A binder for this site on the flagellar protein FliJ faced a problem of mixed chemistry. The helical surface combined leucines and aromatic rings, which offer nonpolar area to bury, with amides, hydroxyls and charged groups, which need new partners once they lose contact with water. Structures and binding effects alike were predictions from computer-built interfaces, and none was measured.

Target sequence: MDQTIKTLQLLKQLRSRAVSELTGQLSQQKQLCQRYQNNIDALTSLNDDTQVKPGDSPILMNNQSHYKNHLRYLINWQQQEFAMADNQAKVLQENLVKEACREKTVELVLDEQKSDIALEEDRKQQKVTDALSAQCWLRGR

Starting minibinder, 64 residues: SKEEKKKEEKQKEVLESFLEELKKGSLKSKEFKEHIKAFIKYIKSQGEKSEDMKELLKEVEKLL

Here is the predicted structure of the unmutated complex.
């Protein structure tokens, strides 16, 4: 009774801690994804702003083309990093849902145990009341 | 100019992000570092930079 409730309370506390830790990890992973996306956006903007124009000297045109090639490589690199970080965020999300469900299950079992104990106490009181009422009824014999 | 200030701000944003990645000490391929070096080389070729940009470039170069 008391030990069962304490055990379930401890288990619920452990599950709550796991949910909190996963929530923090997921938040950090989403911030990482956002940082990669910001880099992709900035690099893409720099690439779009760098245009090889007719009339530019051959040296300038070559330097700009070389720069744009490096920008495209860096964009691709950041896109690859984003993809990996995004996949990890999806894994963390799935794990968070699982742990939240496990915590809810423990909470429901704990609530049922408390309700069963309260109901059993009510049955005991009703039996005492019924016995006293029957005793009063029998005195008129 | 207004255009050059906007371009420099975008360049700073990218360099700050690369600096954070390099500081974490994760292994980066020589190929990635060469592309970062080329990015820095182009930035330096574009004329005088703010003191903030000069300091940022030095910090990134230390880790390349």
């Amino acid at each position: 009774m008391d030990q069962t409730i304490k055990t379930l309370q401890l288990l619920k506390q452990l599950r709550s801690r796991a949910v909190s830790e996963l929530t923090g990890q997921l938040s950090q992973q989403k911030q990482l994804c956002q940082r990669y996306q910001n880099n992709i956006d900035a690099l893409t903007s720099l690439n779009d702003d760098t245009q090889v124009k007719p009339g530019d000297s051959p040296i300038l045109m070559n330097n700009q083309s070389h720069y744009k090639n490096h920008l495209r490589y860096l964009i691709n690199w950041q896109q690859q990093e984003f993809a990996m970080a995004d996949n990890q965020a999806k894994v963390l999300q799935e794990n968070l849902v699982k742990e939240a469900c496990r915590e809810k299950t423990v909470e429901l079992v704990l609530d049922e145990q408390k309700s069963d104990i309260a109901l059993e106490e009510d049955r005991k009181q009703q039996k005492v009341t019924d016995a006293l009422s029957a005793q009063c009824w029998l005195r008129g014999r | 100019s207004k255009e050059e200030k906007k371009k420099e701000e975008k360049q700073k944003e990218v360099l700050e992000s690369f600096l954070e990645e390099l500081k974490k000490g994760s292994l980066k391929s020589k190929e990635f570092k060469e592309h970062i070096k080329a990015f820095i080389k182009y930035i330096k070729s574009q004329g005088e930079k703010s003191e903030d940009m000069k300091e940022l470039l030095k910090e990134v170069e230390k880790l390349l």

Two binder helices met the target. On helix 1, K10 reached target S45 and D49, V14 and F18 lay against target leucines, and S17 and E21 faced target N39 and R35. On helix 2, E31, F32, H35, A38, F39 and Y42 covered a largely aromatic and nonpolar stretch of the target. Each design made one substitution in the running best, initially this starting sequence, and was compared with it.

The S17N variant's predicted affinity for the target decreased. Binder S17, on helix 1, had hydrogen-bonded to target N39. Asparagine can form such bonds too, but it is larger and places its polar atoms differently, which may not have suited the spot. The variant had no reliably modelled binding position, so its contacts were unknown.

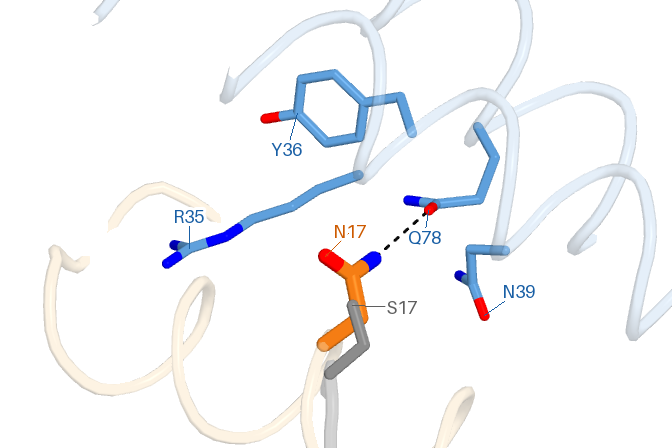
S17N beside target R35, Y36, N39 and Q78, with the old side chain in gray, the new one in orange and target residues in blue. Throughout, dashed lines are the polar contacts of just the one model drawn; a bond that most other predictions lack is treated as absent in the text.

F32W, on helix 2, seemed in the prediction to hurt binding. The binder's phenylalanine had rested against target Y73 and W77. Tryptophan kept the aromatic character, yet the complex could not be modelled with confidence. One possible reading was that the two target rings left too little room for a larger one.

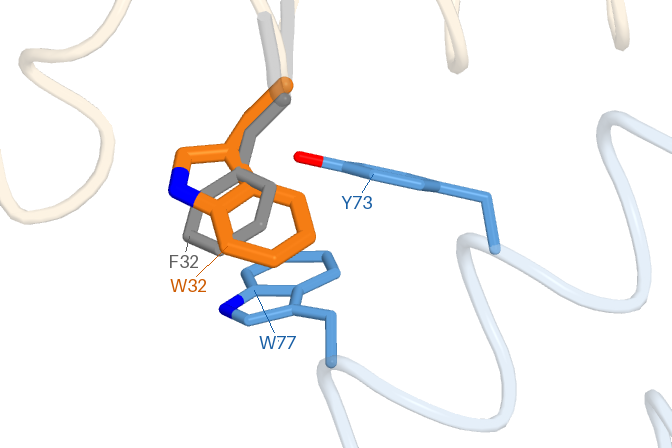
F32W with target Y73 and W77.

Put simply, K10D was expected to make the binder stick less tightly. Binder K10 had done three jobs from helix 1: it lay along target S45 and L46, hydrogen-bonded to S45 and formed a salt bridge with D49. No dependable arrangement emerged for the variant. Aspartate probably lacked the reach for these contacts, and its negative charge would be unwelcome near D49.

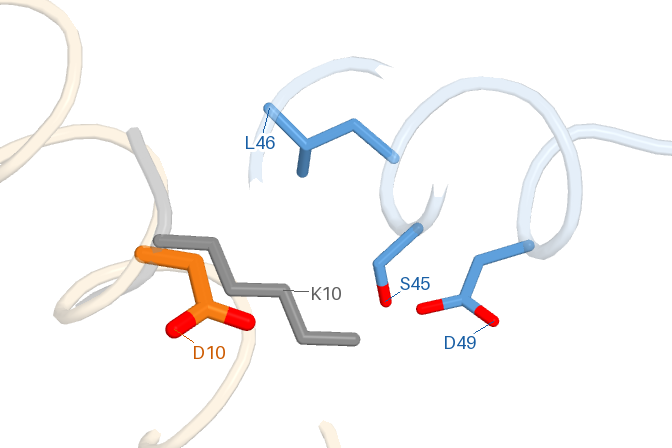
K10D laid onto the earlier design's pose, with target S45, L46 and D49.

For F18M, the computed call was that binding went down. Binder F18, on helix 1, had leaned on target L74. Methionine is also nonpolar, but it replaces a broad, rigid ring with a narrow, flexible chain. Shape may therefore have mattered here, although the variant's placement was too uncertain to confirm that.

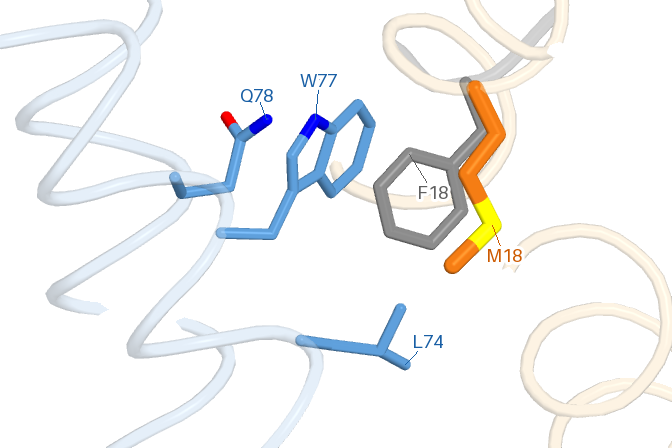
F18M near target L74, W77 and Q78.

Predicted engagement of the target by the I36V variant persisted about unchanged. Both isoleucine and valine at this helix 2 position only grazed target L74, so the removed carbon had apparently contributed little to the interface. The starting design remained the running best.

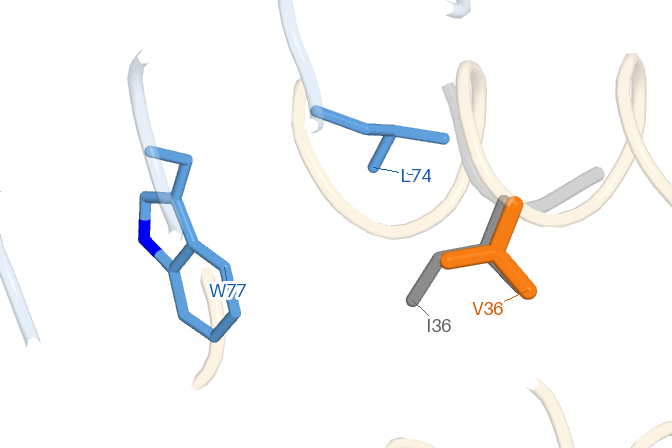
I36V with target L74 and W77.

The E31D variant's modelled affinity was roughly maintained. Binder E31, on helix 2, had sat against target Y73, and aspartate did the same with the same charge and a shorter chain. The contact seemed to tolerate either length, and the substitution was not kept.

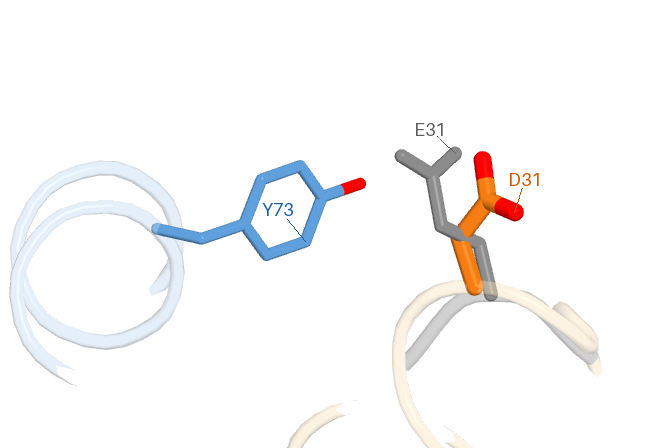
E31D next to target Y73.

F39M appeared to help predicted binding, and the variant became the running best. Binder F39, on helix 2, had been set among target L46, Y67, L71 and L74. Methionine retained only Y67, while binder Y42 gained a contact with target N63. A flexible nonpolar chain may have let the helix settle more comfortably than the ring had allowed, but the contacts alone did not explain the improvement.

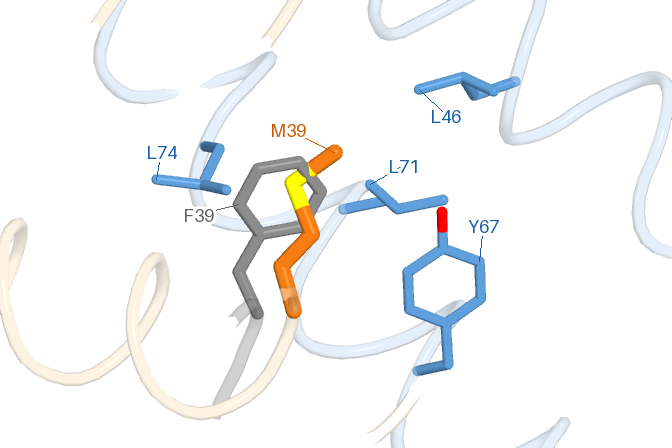
F39M among target L46, Y67, L71 and L74.

S17D, made on the F39M background, was predicted to loosen the binder's hold. Aspartate kept serine's hydrogen bond to target N39, added packing against that residue and formed a salt bridge with target R35. However, binder V14 lost its contact with target A42. As with asparagine, the larger side chain may have displaced helix 1, at a cost that the new charge pair did not repay.

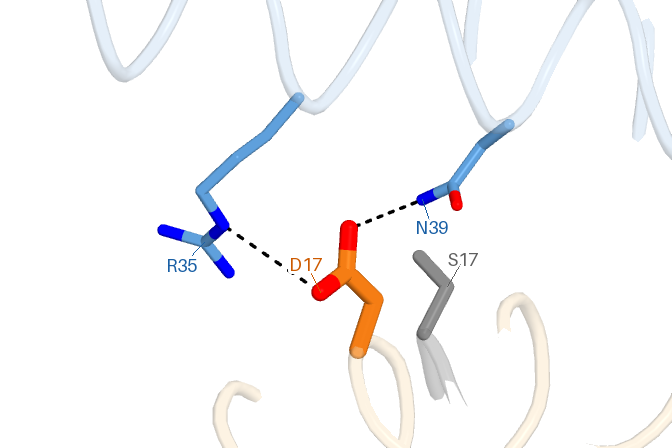
S17D with target R35 and N39.

The call for Y42T was that predicted binding stayed essentially flat. The binder's tyrosine, on helix 2, had spanned target N63, Q64 and Y67. The much smaller threonine reached only Y67, while binder M39 picked up target L74. Either those changes offset each other or the ring's extra contacts were worth little. The running best kept its tyrosine.

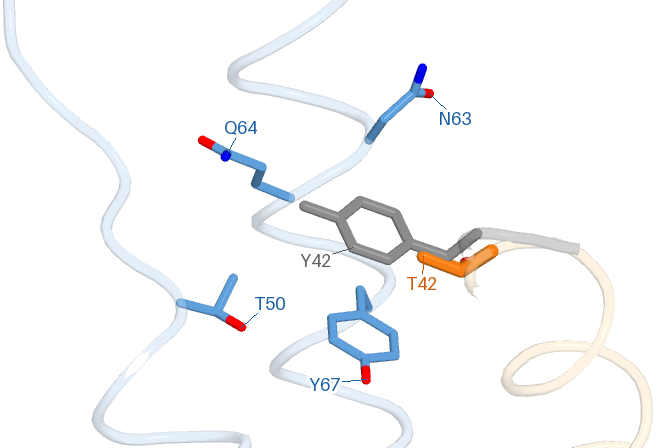
Y42T with target T50, N63, Q64 and Y67.

Modelled engagement of the target waned with K10R. Arginine preserved the binder lysine's salt bridge with target D49 and its packing along S45 and L46, but the hydrogen bond to S45 disappeared. Taken with K10D, this suggested that positive charge was only part of the requirement, and that lysine's compact amino group served both polar partners better than a broad guanidinium did.

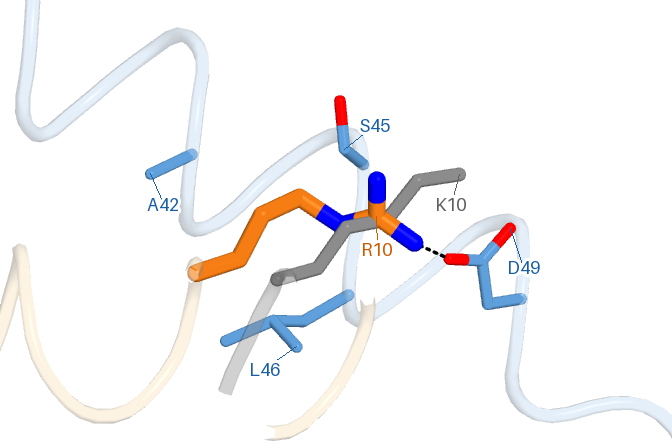
K10R alongside target A42, S45, L46 and D49.

With H35N, predicted affinity for the target fell. Binder H35, on helix 2, had hydrogen-bonded to target H70 while nestling against H70, Y73 and L74. Asparagine can mimic some of histidine's hydrogen bonding but has no ring to cover that surface. The lost packing was a plausible cause, though no trustworthy model of the bound variant was available to show it.

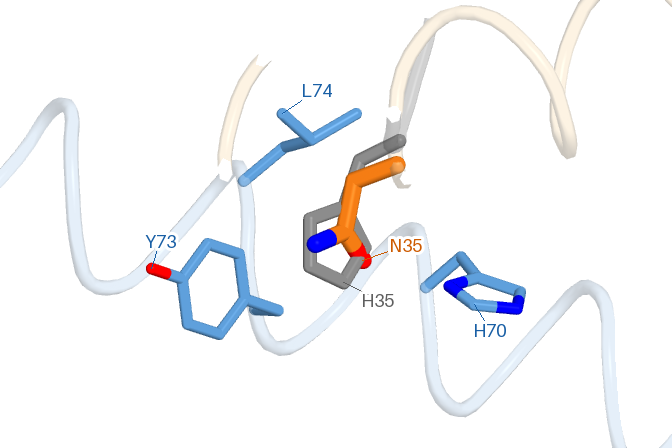
H35N with target H70, Y73 and L74.

H35Y looked harmful to binding in the computed comparison. Tyrosine still touched target H70, Y73 and L74, but it made no hydrogen bond to H70, and binder E31 lost both its packing and a hydrogen bond with Y73. The two substitutions at this position implied that histidine fitted because it combined a small ring with a well-placed polar nitrogen.

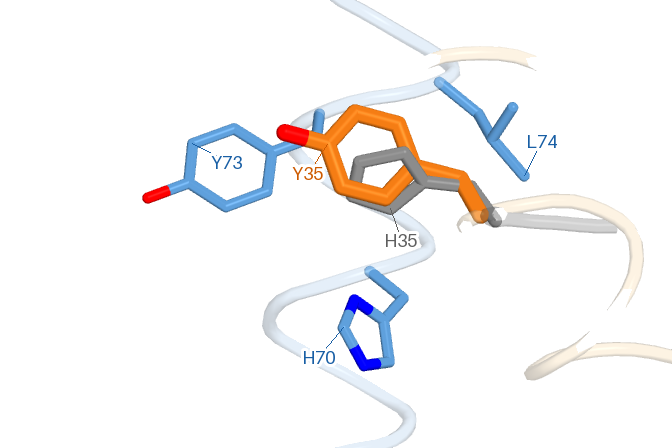
H35Y against target H70, Y73 and L74.

In plain terms, S17Q was expected to make the binder stick far less tightly. In place of the serine that hydrogen-bonded to target N39, it put a long amide, and the resulting binder could not be placed on the target with any certainty. The outcome was consistent with limited space at binder position 17, since glutamine was the longest residue tried there.

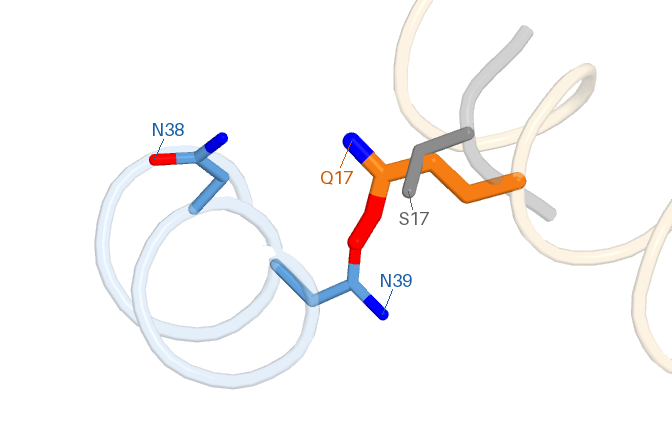
S17Q near target N38 and N39.

For M39Q, the call was a steep drop in predicted binding. The binder's methionine had lain against target Y67, close to a group of leucines. Glutamine is similar in length and flexibility, but its amide would find few hydrogen-bond partners in those surroundings. The variant's binding position was unresolved, so this remained an inference, but both phenylalanine and methionine had met the apparent need for a nonpolar side chain.

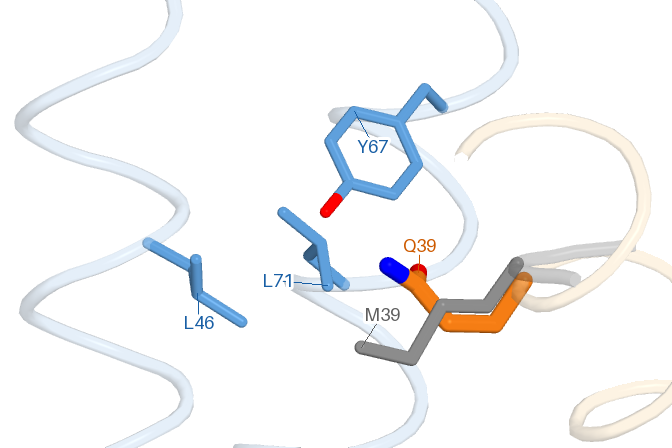
M39Q laid onto the earlier design's pose, with target L46, Y67 and L71.

The Q46R variant's computed engagement of the target held about level. Binder Q46 lay in a loop and had no consistent contact with the target. Arginine reached just far enough to brush target L60 and Q64, which was apparently too marginal to matter. F39M alone was still carried forward.

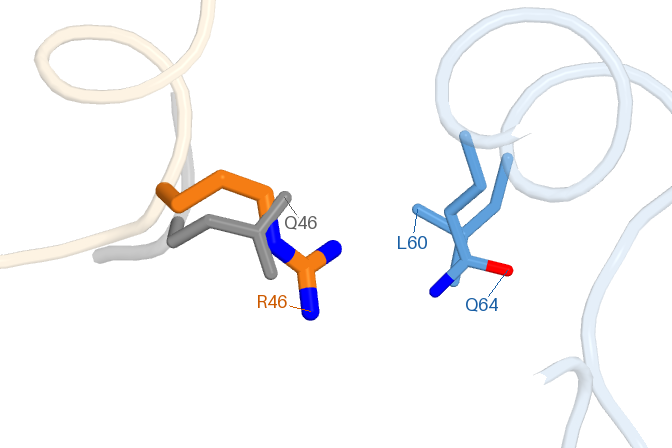
Q46R with target L60 and Q64.

The A38G variant's predicted affinity increased greatly, making F39M/A38G the running best. Binder A38, on helix 2, had pressed against target H70. Glycine scarcely met that residue, while the adjacent binder M39 gained a contact with target L71. Glycine usually makes a helix less stable, so the benefit presumably came from fit: the alanine methyl may have propped the helix away from the target, and removing it may have let methionine reach further in.

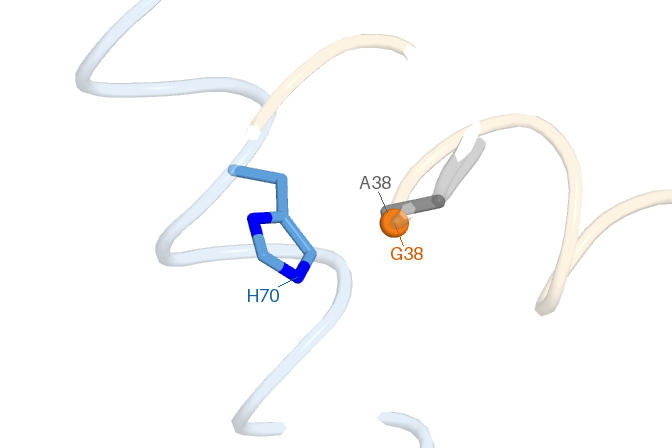
A38G facing target H70.

E21D seemed to help binding in the prediction and was carried forward with F39M/A38G. Binder E21, on helix 1, had formed a salt bridge with target R35 in the starting design, but had no steady target contact in the running best. Aspartate restored the bridge, and binder S17 now also packed against R35 and hydrogen-bonded to it, including through a backbone contact. The shorter acid may have held the arginine where both binder residues could engage it.

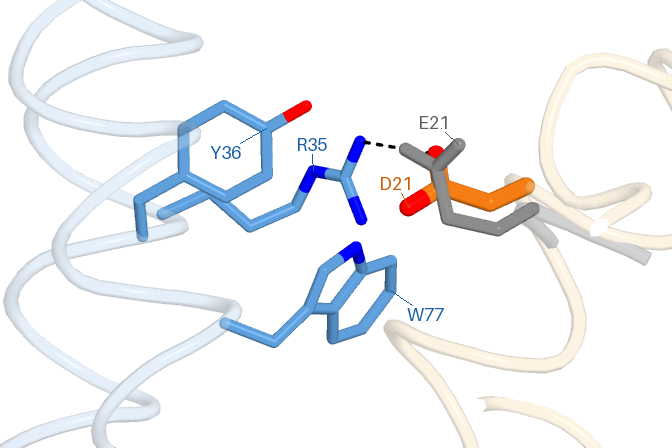
E21D with target R35, Y36 and W77.

Put simply, S17D on the F39M/A38G/E21D background was predicted to weaken the binder's grip. Aspartate formed a salt bridge with target R35 and both packed against and hydrogen-bonded to target N39, but serine's hydrogen bonds and packing with R35 were lost. With binder D21 already paired to that arginine, another acid probably added little. The result again fitted a preference for a small hydroxyl here, and serine stayed.

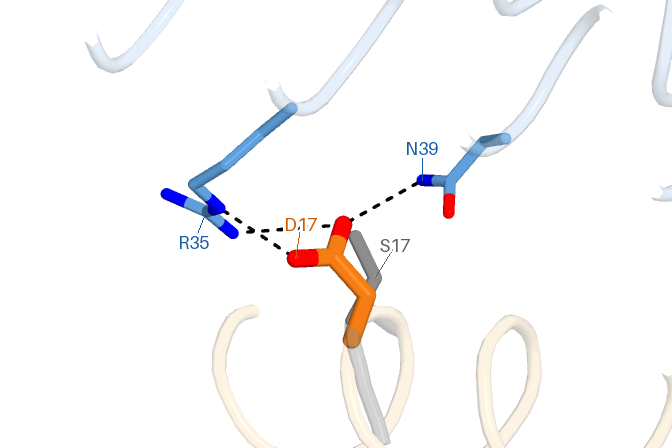
S17D in the F39M/A38G/E21D background, with target R35 and N39.

The best design overall was F39M/A38G/E21D, which had a confidently modelled interface and far better predicted binding than the start.

Its sequence: SKEEKKKEEKQKEVLESFLEDLKKGSLKSKEFKEHIKGMIKYIKSQGEKSEDMKELLKEVEKLL

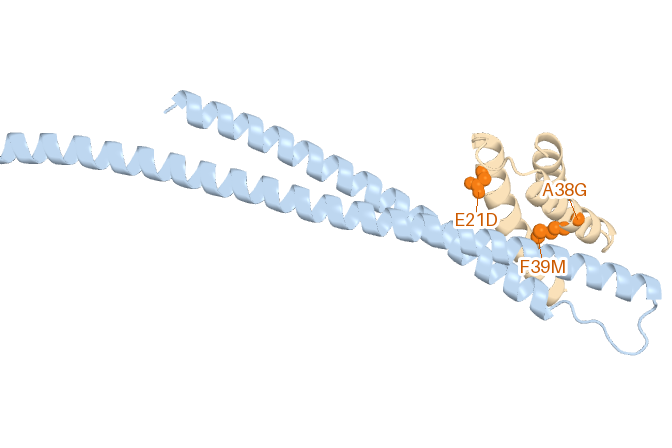
The whole final complex, with the target in pale blue, the binder in pale orange and the side chains that differ from the start as orange spheres.

On helix 2, the predictions favored close fit over bulk. Binder position 39 needed a nonpolar side chain, with methionine preferred, and in the best design it reached target L43, Y67, L71 and L74. Glycine was favored next to it at position 38, opposite target H70. Histidine at binder position 35 supplied both a hydrogen bond to H70 and ring packing, while phenylalanines at binder positions 18 and 32 covered the target patch formed by Y73, L74, W77 and Q78.

At the polar contacts of helix 1, the predictions favored particular lengths and shapes: lysine at binder position 10 for target S45 and D49, serine at 17 for target R35 and N39, and aspartate at 21 for R35. Binder positions 31, 36, 42 and 46 tolerated the single alternative tried at each. The changes to avoid, on this computed evidence, were an amide at 39, larger residues at 17, a bigger ring at 32, a flexible chain at 18, asparagine or tyrosine at 35, and arginine or an acid at 10. An added salt bridge or a longer set of contacts did not by itself signal tighter predicted binding to this target.